The target is the transcriptional antiterminator Rof from the Bacteroidota/Chlorobiota group, possibly a single domain of it: MTDYTPIACDFHDRLESWAVRREAVEVLWRAPEAEHAARTTIEDVFAKDGADWVRLGTGETVRADALVSVGGVPLAKAC

The starting binder is an antibody Fv: VH: EVQLVQSGAEVKKPGASVKVSCKASGYTLTDYAVHWVRQAPGQGLEWIGGINLKYEALIYRRKFQGRVTMTADTSTSTVYMELSSLRSEDTAVYYCAREENGGLDYWGQGTLVTVSS VL: DVQVTQSPSSLSASVGDRVTITCRSSQSVEPYLDEPVISWYLHKPGKAPQLLIYEATNRASGVPDRFSGSGSGTDFTLTISSLQPEDFATYYCMQNYFGVLTFGQGTKVEIK

Predicted starting complex, target first:
């Protein structure tokens, strides 16, 4: 498991905004086997064990620093 | 009654492409993922990739990345798998299968693809 | 790469025997918080594979109760309590990790 890299505050705010709006957006994230893409909702954003996590409407919960982009907005690291 | 009906057997030369169809009936195609799985002679089952229209998601096994394309036509309730740059080791029976509850609950009848010179 | 390992690769058994097949799957790995899902299949030459067990322990519709699944974590078992003539086939476990599927290498059950 790689060390977690905190995401930028304004990107975190965008994730929470998407979670409130409940609209499907394009989500791209990295996994060991490939980059994944889905058009889905952001169901929840929460902190656990020193990292931020994002639950997707597709069912998986991914660590926020594995995101590539959400809604066309590239991941931004650390404020 | 859920059914997946595949197109007929294909004989291809090395370097060609093949496109196999899988027509779904008895359910709404966009509600479930469809996966493609093959079995070469004397080998086990091998996952190729999957398509989930509900989420506009496509996932290809890394081994096939760059050679496989999966598409769908919702108006005919049909999914397709195209495999390009065929080699003799691509000779196999190709299955489509529907995913529910993490398992592949309905399978097509299989399509034999033979790649020979 | 993800590996799913079945044991044994083959076995010989008689009608009425109890048969046990094991499967070792992946643990939960980053970026995911959750664990993968396991299912079991029966496959005979010339036929499509048939789902036997989903979510590790649930029998699929129409599957006889002599088939049962158990296990958790990374170790899973398919048991056939009393082997019947129609059960001579190859059995596969499959790991589903959020749409990424990995089959075990298969276990061929042959008549003794």

The site consists mainly of the target's strands, with nearby loops and its N-terminus. CDR-H2 of VH lies along the stretch from His36 to Thr40, CDR-L1 of VL lies along Glu60 to Arg63, and CDR-L3 reaches Glu33, Gly59 and Glu60. Binder residues carry a VH or VL label, and numbering is sequential along each chain.

All structures and binding effects here are computed, not measured. Each variant is made from, and compared with, the best design so far, called the template.

We begin with VL Tyr32Asp, in CDR-L1. The tyrosine hydrogen-bonds to the target's Trp29 and rests against Ala31, Glu60 and Val62. This variant is expected to be a weaker binder, and it has no reliable modeled position on the target. Aspartate is probably too short to replace the ring, and it would bring a negative charge near the target's Glu60.

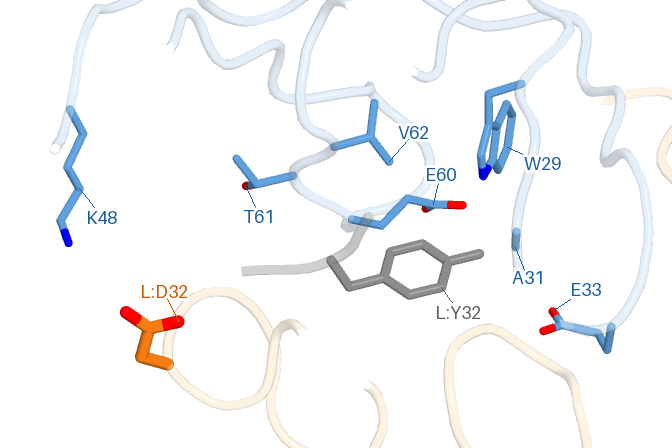
VL Tyr32Asp laid onto the template's pose, with the old side chain gray, the new one orange, and target residues including Trp29, Glu60 and Val62 blue. Throughout, dashed lines are the polar contacts of just the one model drawn; only those that persist from model to model count as bonds in the text.

VL Glu30Ser changes a residue in the same loop that forms a salt bridge with the target's Arg63, lies against Met1 and Thr2, and hydrogen-bonds to Thr2. Predicted binding is about the same, so the template stays. Serine makes no lasting contact. VL Pro31 also loses the target's Ala66 and VL Val100 loses Glu33, while VH Arg62 gains a backbone-to-backbone hydrogen bond with Glu33. The glutamate's bonds may be worth little overall, as often happens where water competes for polar groups.

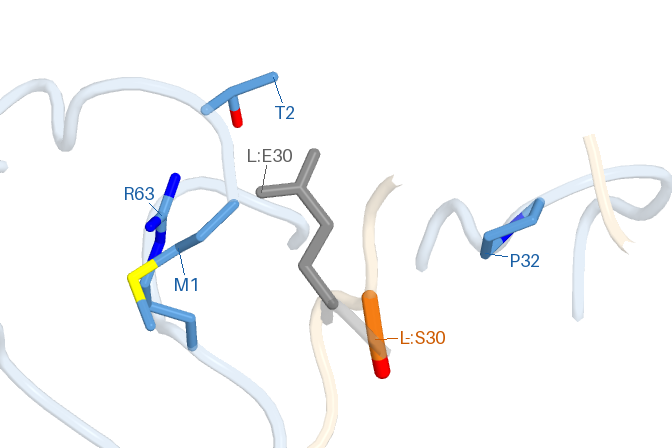
VL Glu30Ser with target residues Met1, Thr2, Pro32 and Arg63.

VL Asp34Asn removes the charge from a CDR-L1 residue that only grazes the target's Gly59 and Thr61. The prediction is a weaker binder, with an uncertain placement. Such light contacts do not explain the loss, though the aspartate might help shape its loop.

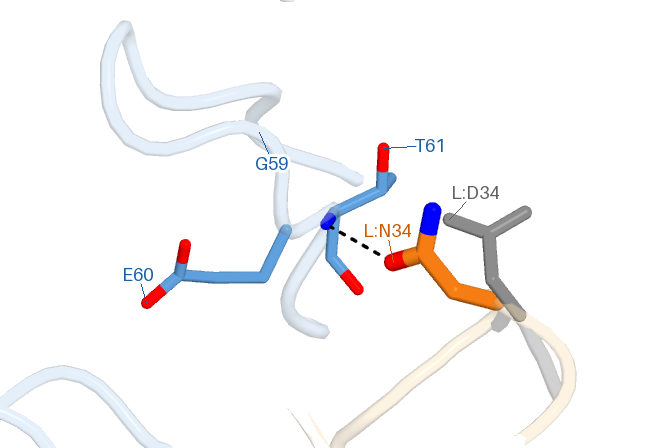
VL Asp34Asn with target residues Gly59, Glu60 and Thr61.

VH Tyr55Pro takes us to CDR-H2. This tyrosine pairs its backbone with that of the target's Arg39, leans on Thr40 and Thr58, and hydrogen-bonds to the backbone of Gly57. A much weaker binder is expected, and no dependable complex emerges. Proline lacks both the aromatic ring and a backbone NH, and it restricts the chain, so it probably disturbs packing and backbone pairing together.

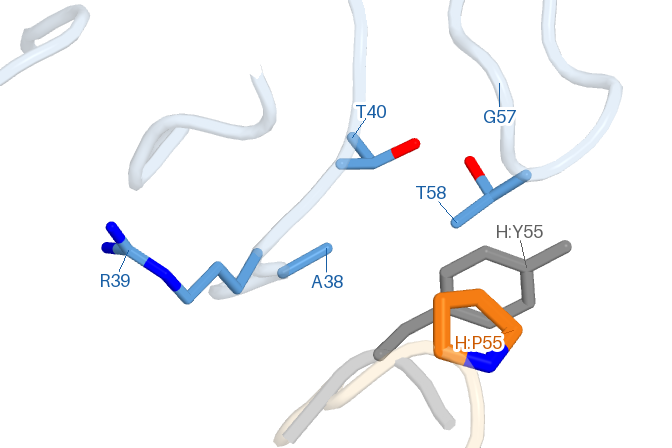
VH Tyr55Pro with target residues including Arg39, Thr40, Gly57 and Thr58.

VH Tyr55Thr replaces the same tyrosine, between the target's Thr40 and Thr58, with a small hydroxyl-bearing residue. It is expected to bind more weakly than the template, and its position is also unresolved. Threonine keeps an ordinary backbone, which may be why it costs less than proline, but it likely cannot reach the surface that the ring covers.

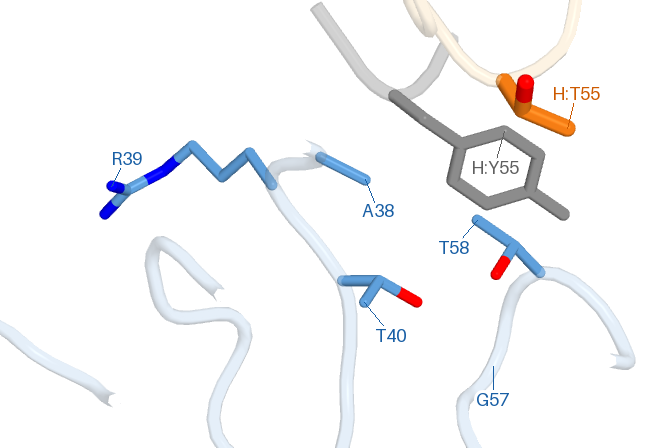
VH Tyr55Thr with target residues including Arg39, Thr40, Gly57 and Thr58.

Next door, VH Glu56Trp replaces a glutamate that lies against the target's Arg39 and forms a salt bridge with it. The variant is expected to be neither stronger nor weaker, and it is not kept. Tryptophan merely brushes the target's Ala37, Ala38 and Arg39. Elsewhere, VL Tyr32 gains packing against Trp29 and VL Val100 loses it against Glu33. This salt bridge appears to be dispensable.

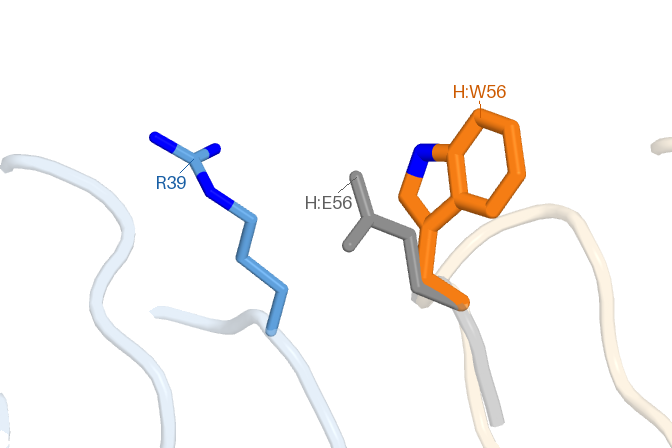
VH Glu56Trp with target residue Arg39.

VL Glu30Asn returns to the glutamate that engages the target's Met1, Thr2 and Arg63. Here we expect a weaker binder, with no trustworthy pose to inspect. Losing the salt bridge cannot be the whole reason, because serine loses it without a clear penalty. Asparagine's own shape or backbone preferences may suit the loop poorly.

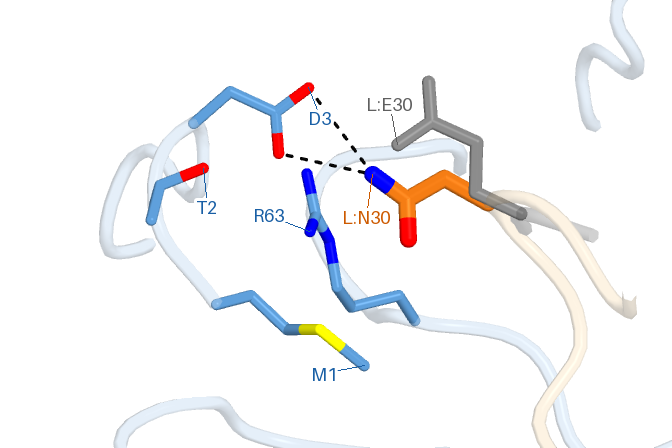
VL Glu30Asn with target residues Met1, Thr2, Asp3 and Arg63.

VL Leu33Thr + VL Asp34Ile alters adjacent CDR-L1 residues. The leucine sits against the target's Trp53 and Thr61 and pairs with the Thr61 backbone, while the aspartate skims Gly59 and Thr61. The pair is expected to give a much weaker binder, which cannot be placed with confidence. Neighboring β-branched residues could distort the backbone pairing, and threonine offers less nonpolar surface than leucine, but the loss cannot be assigned to either mutation alone.

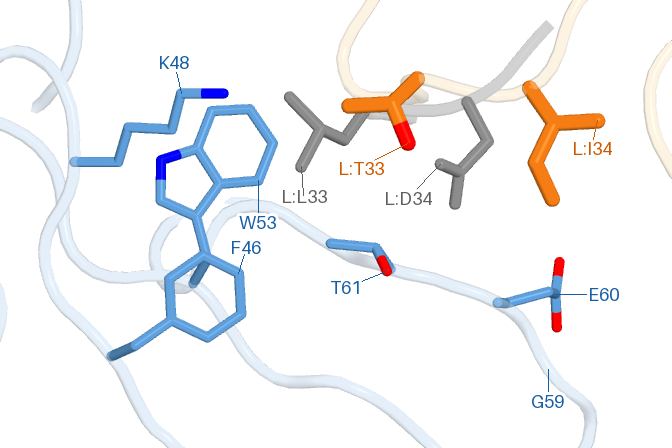
VL Leu33Thr + VL Asp34Ile with target residues including Trp53, Gly59 and Thr61.

VL Val29Asn puts a polar amide at a CDR-L1 position that makes only glancing contact with the target's Pro32. This variant is expected to be a stronger binder, and it becomes the template. Asparagine has no persistent contact with the target, but VL Tyr32 now packs against Trp29. The benefit may therefore be indirect, through the way the loop presents its other residues. That packing is unlikely to explain everything, since it also appears with VH Glu56Trp.

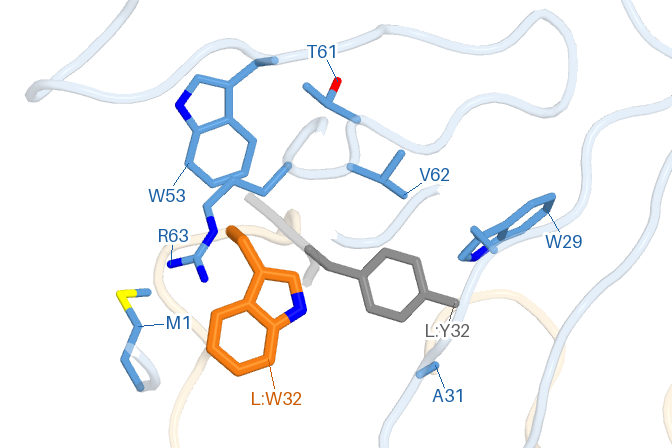
VL Tyr32Trp laid onto the template's pose, with target residues including Trp29, Ala31 and Val62.



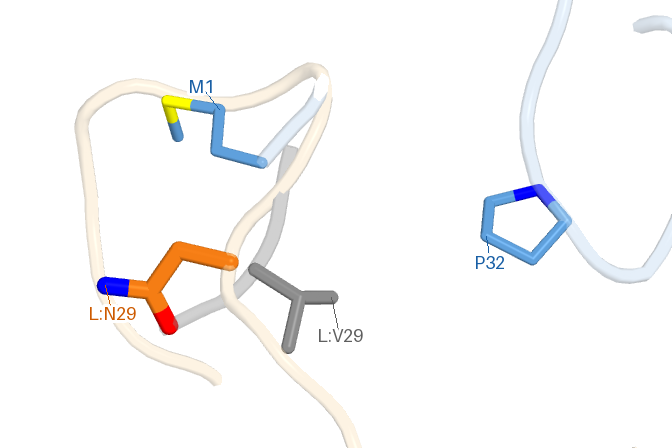
VL Val29Asn with target residues Met1 and Pro32.

One variant precedes that change of template and is compared with the starting design: VL Tyr32Trp, which enlarges the ring that bonds to the target's Trp29 and touches Ala31, Glu60 and Val62. It is expected to be a much weaker binder, has no reliable pose, and is not kept. With both aspartate and tryptophan faring poorly, this spot seems to suit tyrosine's particular size and hydroxyl.

On the template carrying VL Asn29, VH Ile59Leu + VL Phe98Tyr makes conservative changes in CDR-H2 and CDR-L3. The isoleucine lightly touches the target's Ala34 and His36, and the phenylalanine rests on Glu60. Expected binding is essentially unchanged, and the pair is not carried forward. Leucine settles against the target's His36 and tyrosine keeps the Glu60 contact, so the similar side chains probably do similar work.

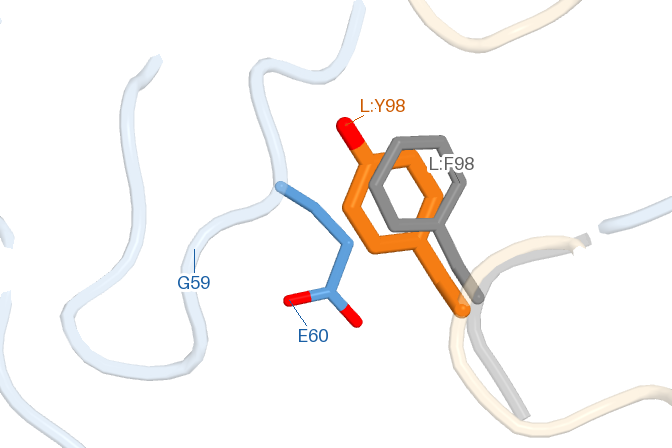
VL Phe98Tyr with target residues Gly59 and Glu60.

VL Val100Asn changes a CDR-L3 residue at the fringe of the target's Glu33 and His36. A stronger binder is expected, and this becomes the new template. Asparagine brushes the same residues just as lightly, so the contacts do not explain the gain. An amide may simply suit these polar surroundings better than valine does.

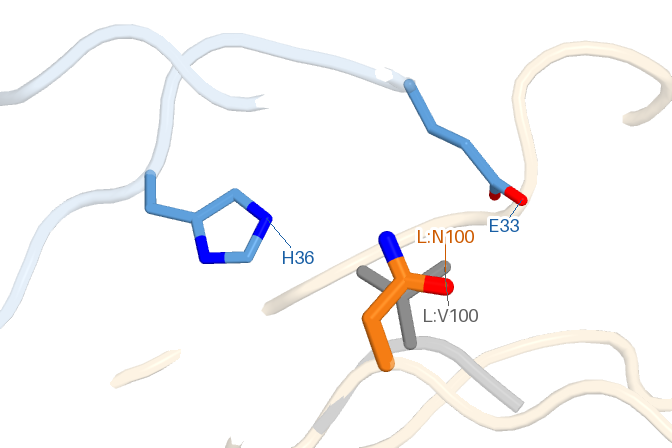
VL Val100Asn with target residues Glu33 and His36.

In VH Ile59Leu + VL Tyr97Gln, the isoleucine starts against the target's His36, while the CDR-L3 tyrosine has no stable contact with the target. The variant is expected to be a stronger binder, and both mutations enter the template. Leucine keeps the His36 contact, and glutamine just reaches the target's Pro32. The earlier neutral pair containing VH Ile59Leu makes it tempting to credit the glutamine, but neither mutation is tested alone.

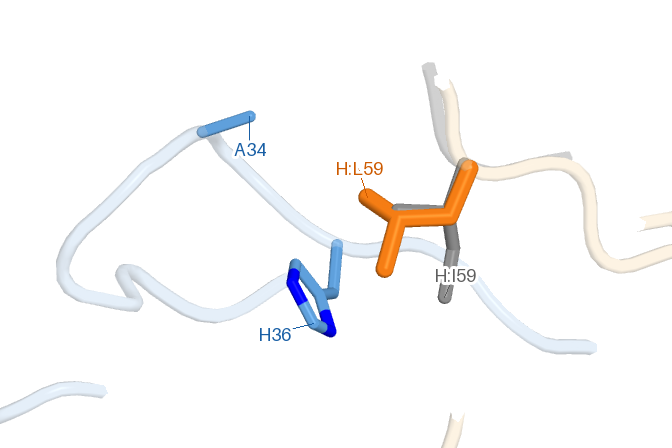
VH Ile59Leu with target residues Ala34 and His36.

VH Leu59His swaps that leucine, lying against the target's His36, for a polar ring. The prediction is an equally good binder, so leucine stays. Histidine both touches and hydrogen-bonds to His36, and VH Leu58 and VH Tyr60 gain backbone pairing with the target's Ala37 and Glu35, respectively. However, VH Arg62 approaches the like-charged Arg30 of the target, and VL Tyr32 loses its packing against Trp29. These gains and costs may cancel.

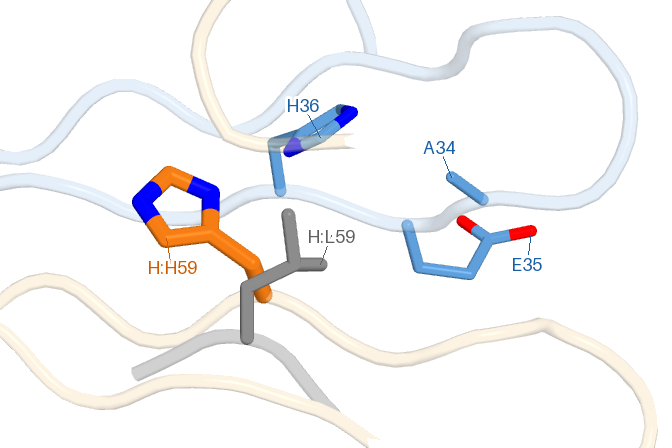
VH Leu59His with target residues Ala34, Glu35 and His36.

VL Leu33Tyr enlarges a residue that, in this template, nestles among the target's Phe46, Lys48, Trp53 and Thr61 and pairs with the Thr61 backbone. The result is expected to be a much weaker binder and is not kept. Tyrosine retains all these contacts and adds a hydrogen bond to Lys48, while VL Tyr32 loses its packing against Trp29. The contacts alone do not account for so large a drop. The bigger ring may strain the loop's fit.

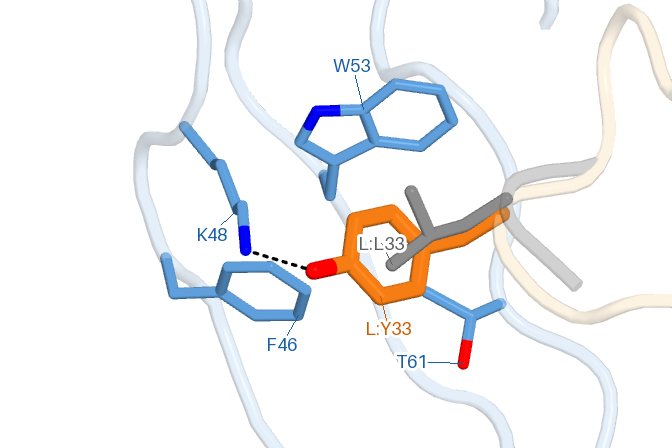
VL Leu33Tyr with target residues Phe46, Lys48, Trp53 and Thr61.

The best design overall carries VH Ile59Leu + VL Val29Asn + VL Tyr97Gln + VL Val100Asn. Its interface is modeled with confidence, and it is expected to be a much stronger binder than the start. Its sequence is: VH: EVQLVQSGAEVKKPGASVKVSCKASGYTLTDYAVHWVRQAPGQGLEWIGGINLKYEALLYRRKFQGRVTMTADTSTSTVYMELSSLRSEDTAVYYCAREENGGLDYWGQGTLVTVSS VL: DVQVTQSPSSLSASVGDRVTITCRSSQSNEPYLDEPVISWYLHKPGKAPQLLIYEATNRASGVPDRFSGSGSGTDFTLTISSLQPEDFATYYCMQNQFGNLTFGQGTKVEIK

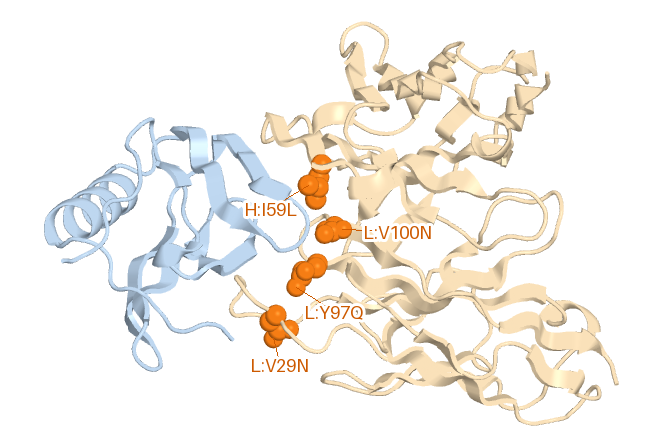
The whole final complex, with the target pale blue, the binder pale orange, and side chains that differ from the start as orange spheres.

For this target, the predictions favor a binder that pairs its backbone with the target's strands: VH Tyr55 with Arg39, VL Pro31 with Arg63, and VL Leu33 with Thr61. The side chains that appear to carry the interface are a tyrosine at VH 55 against Thr58, a tyrosine at VL 32 reaching Trp29, and a medium-sized aliphatic leucine at VL 33 beside Phe46 and Trp53. Aspartate is preferred at VL 34 despite its slight contact.

Around this core, the predictions favor asparagine over valine at VL 29 and VL 100, and glutamine at VL 97 together with leucine at VH 59, where histidine serves about as well. The salt bridges from VL Glu30 and VH Glu56 seem optional, although asparagine at VL 30 is disfavored. The predictions weigh against shortening either core tyrosine, and most heavily against proline at VH 55, bulkier rings at VL 32 or VL 33, and the combination of threonine at VL 33 with isoleucine at VL 34.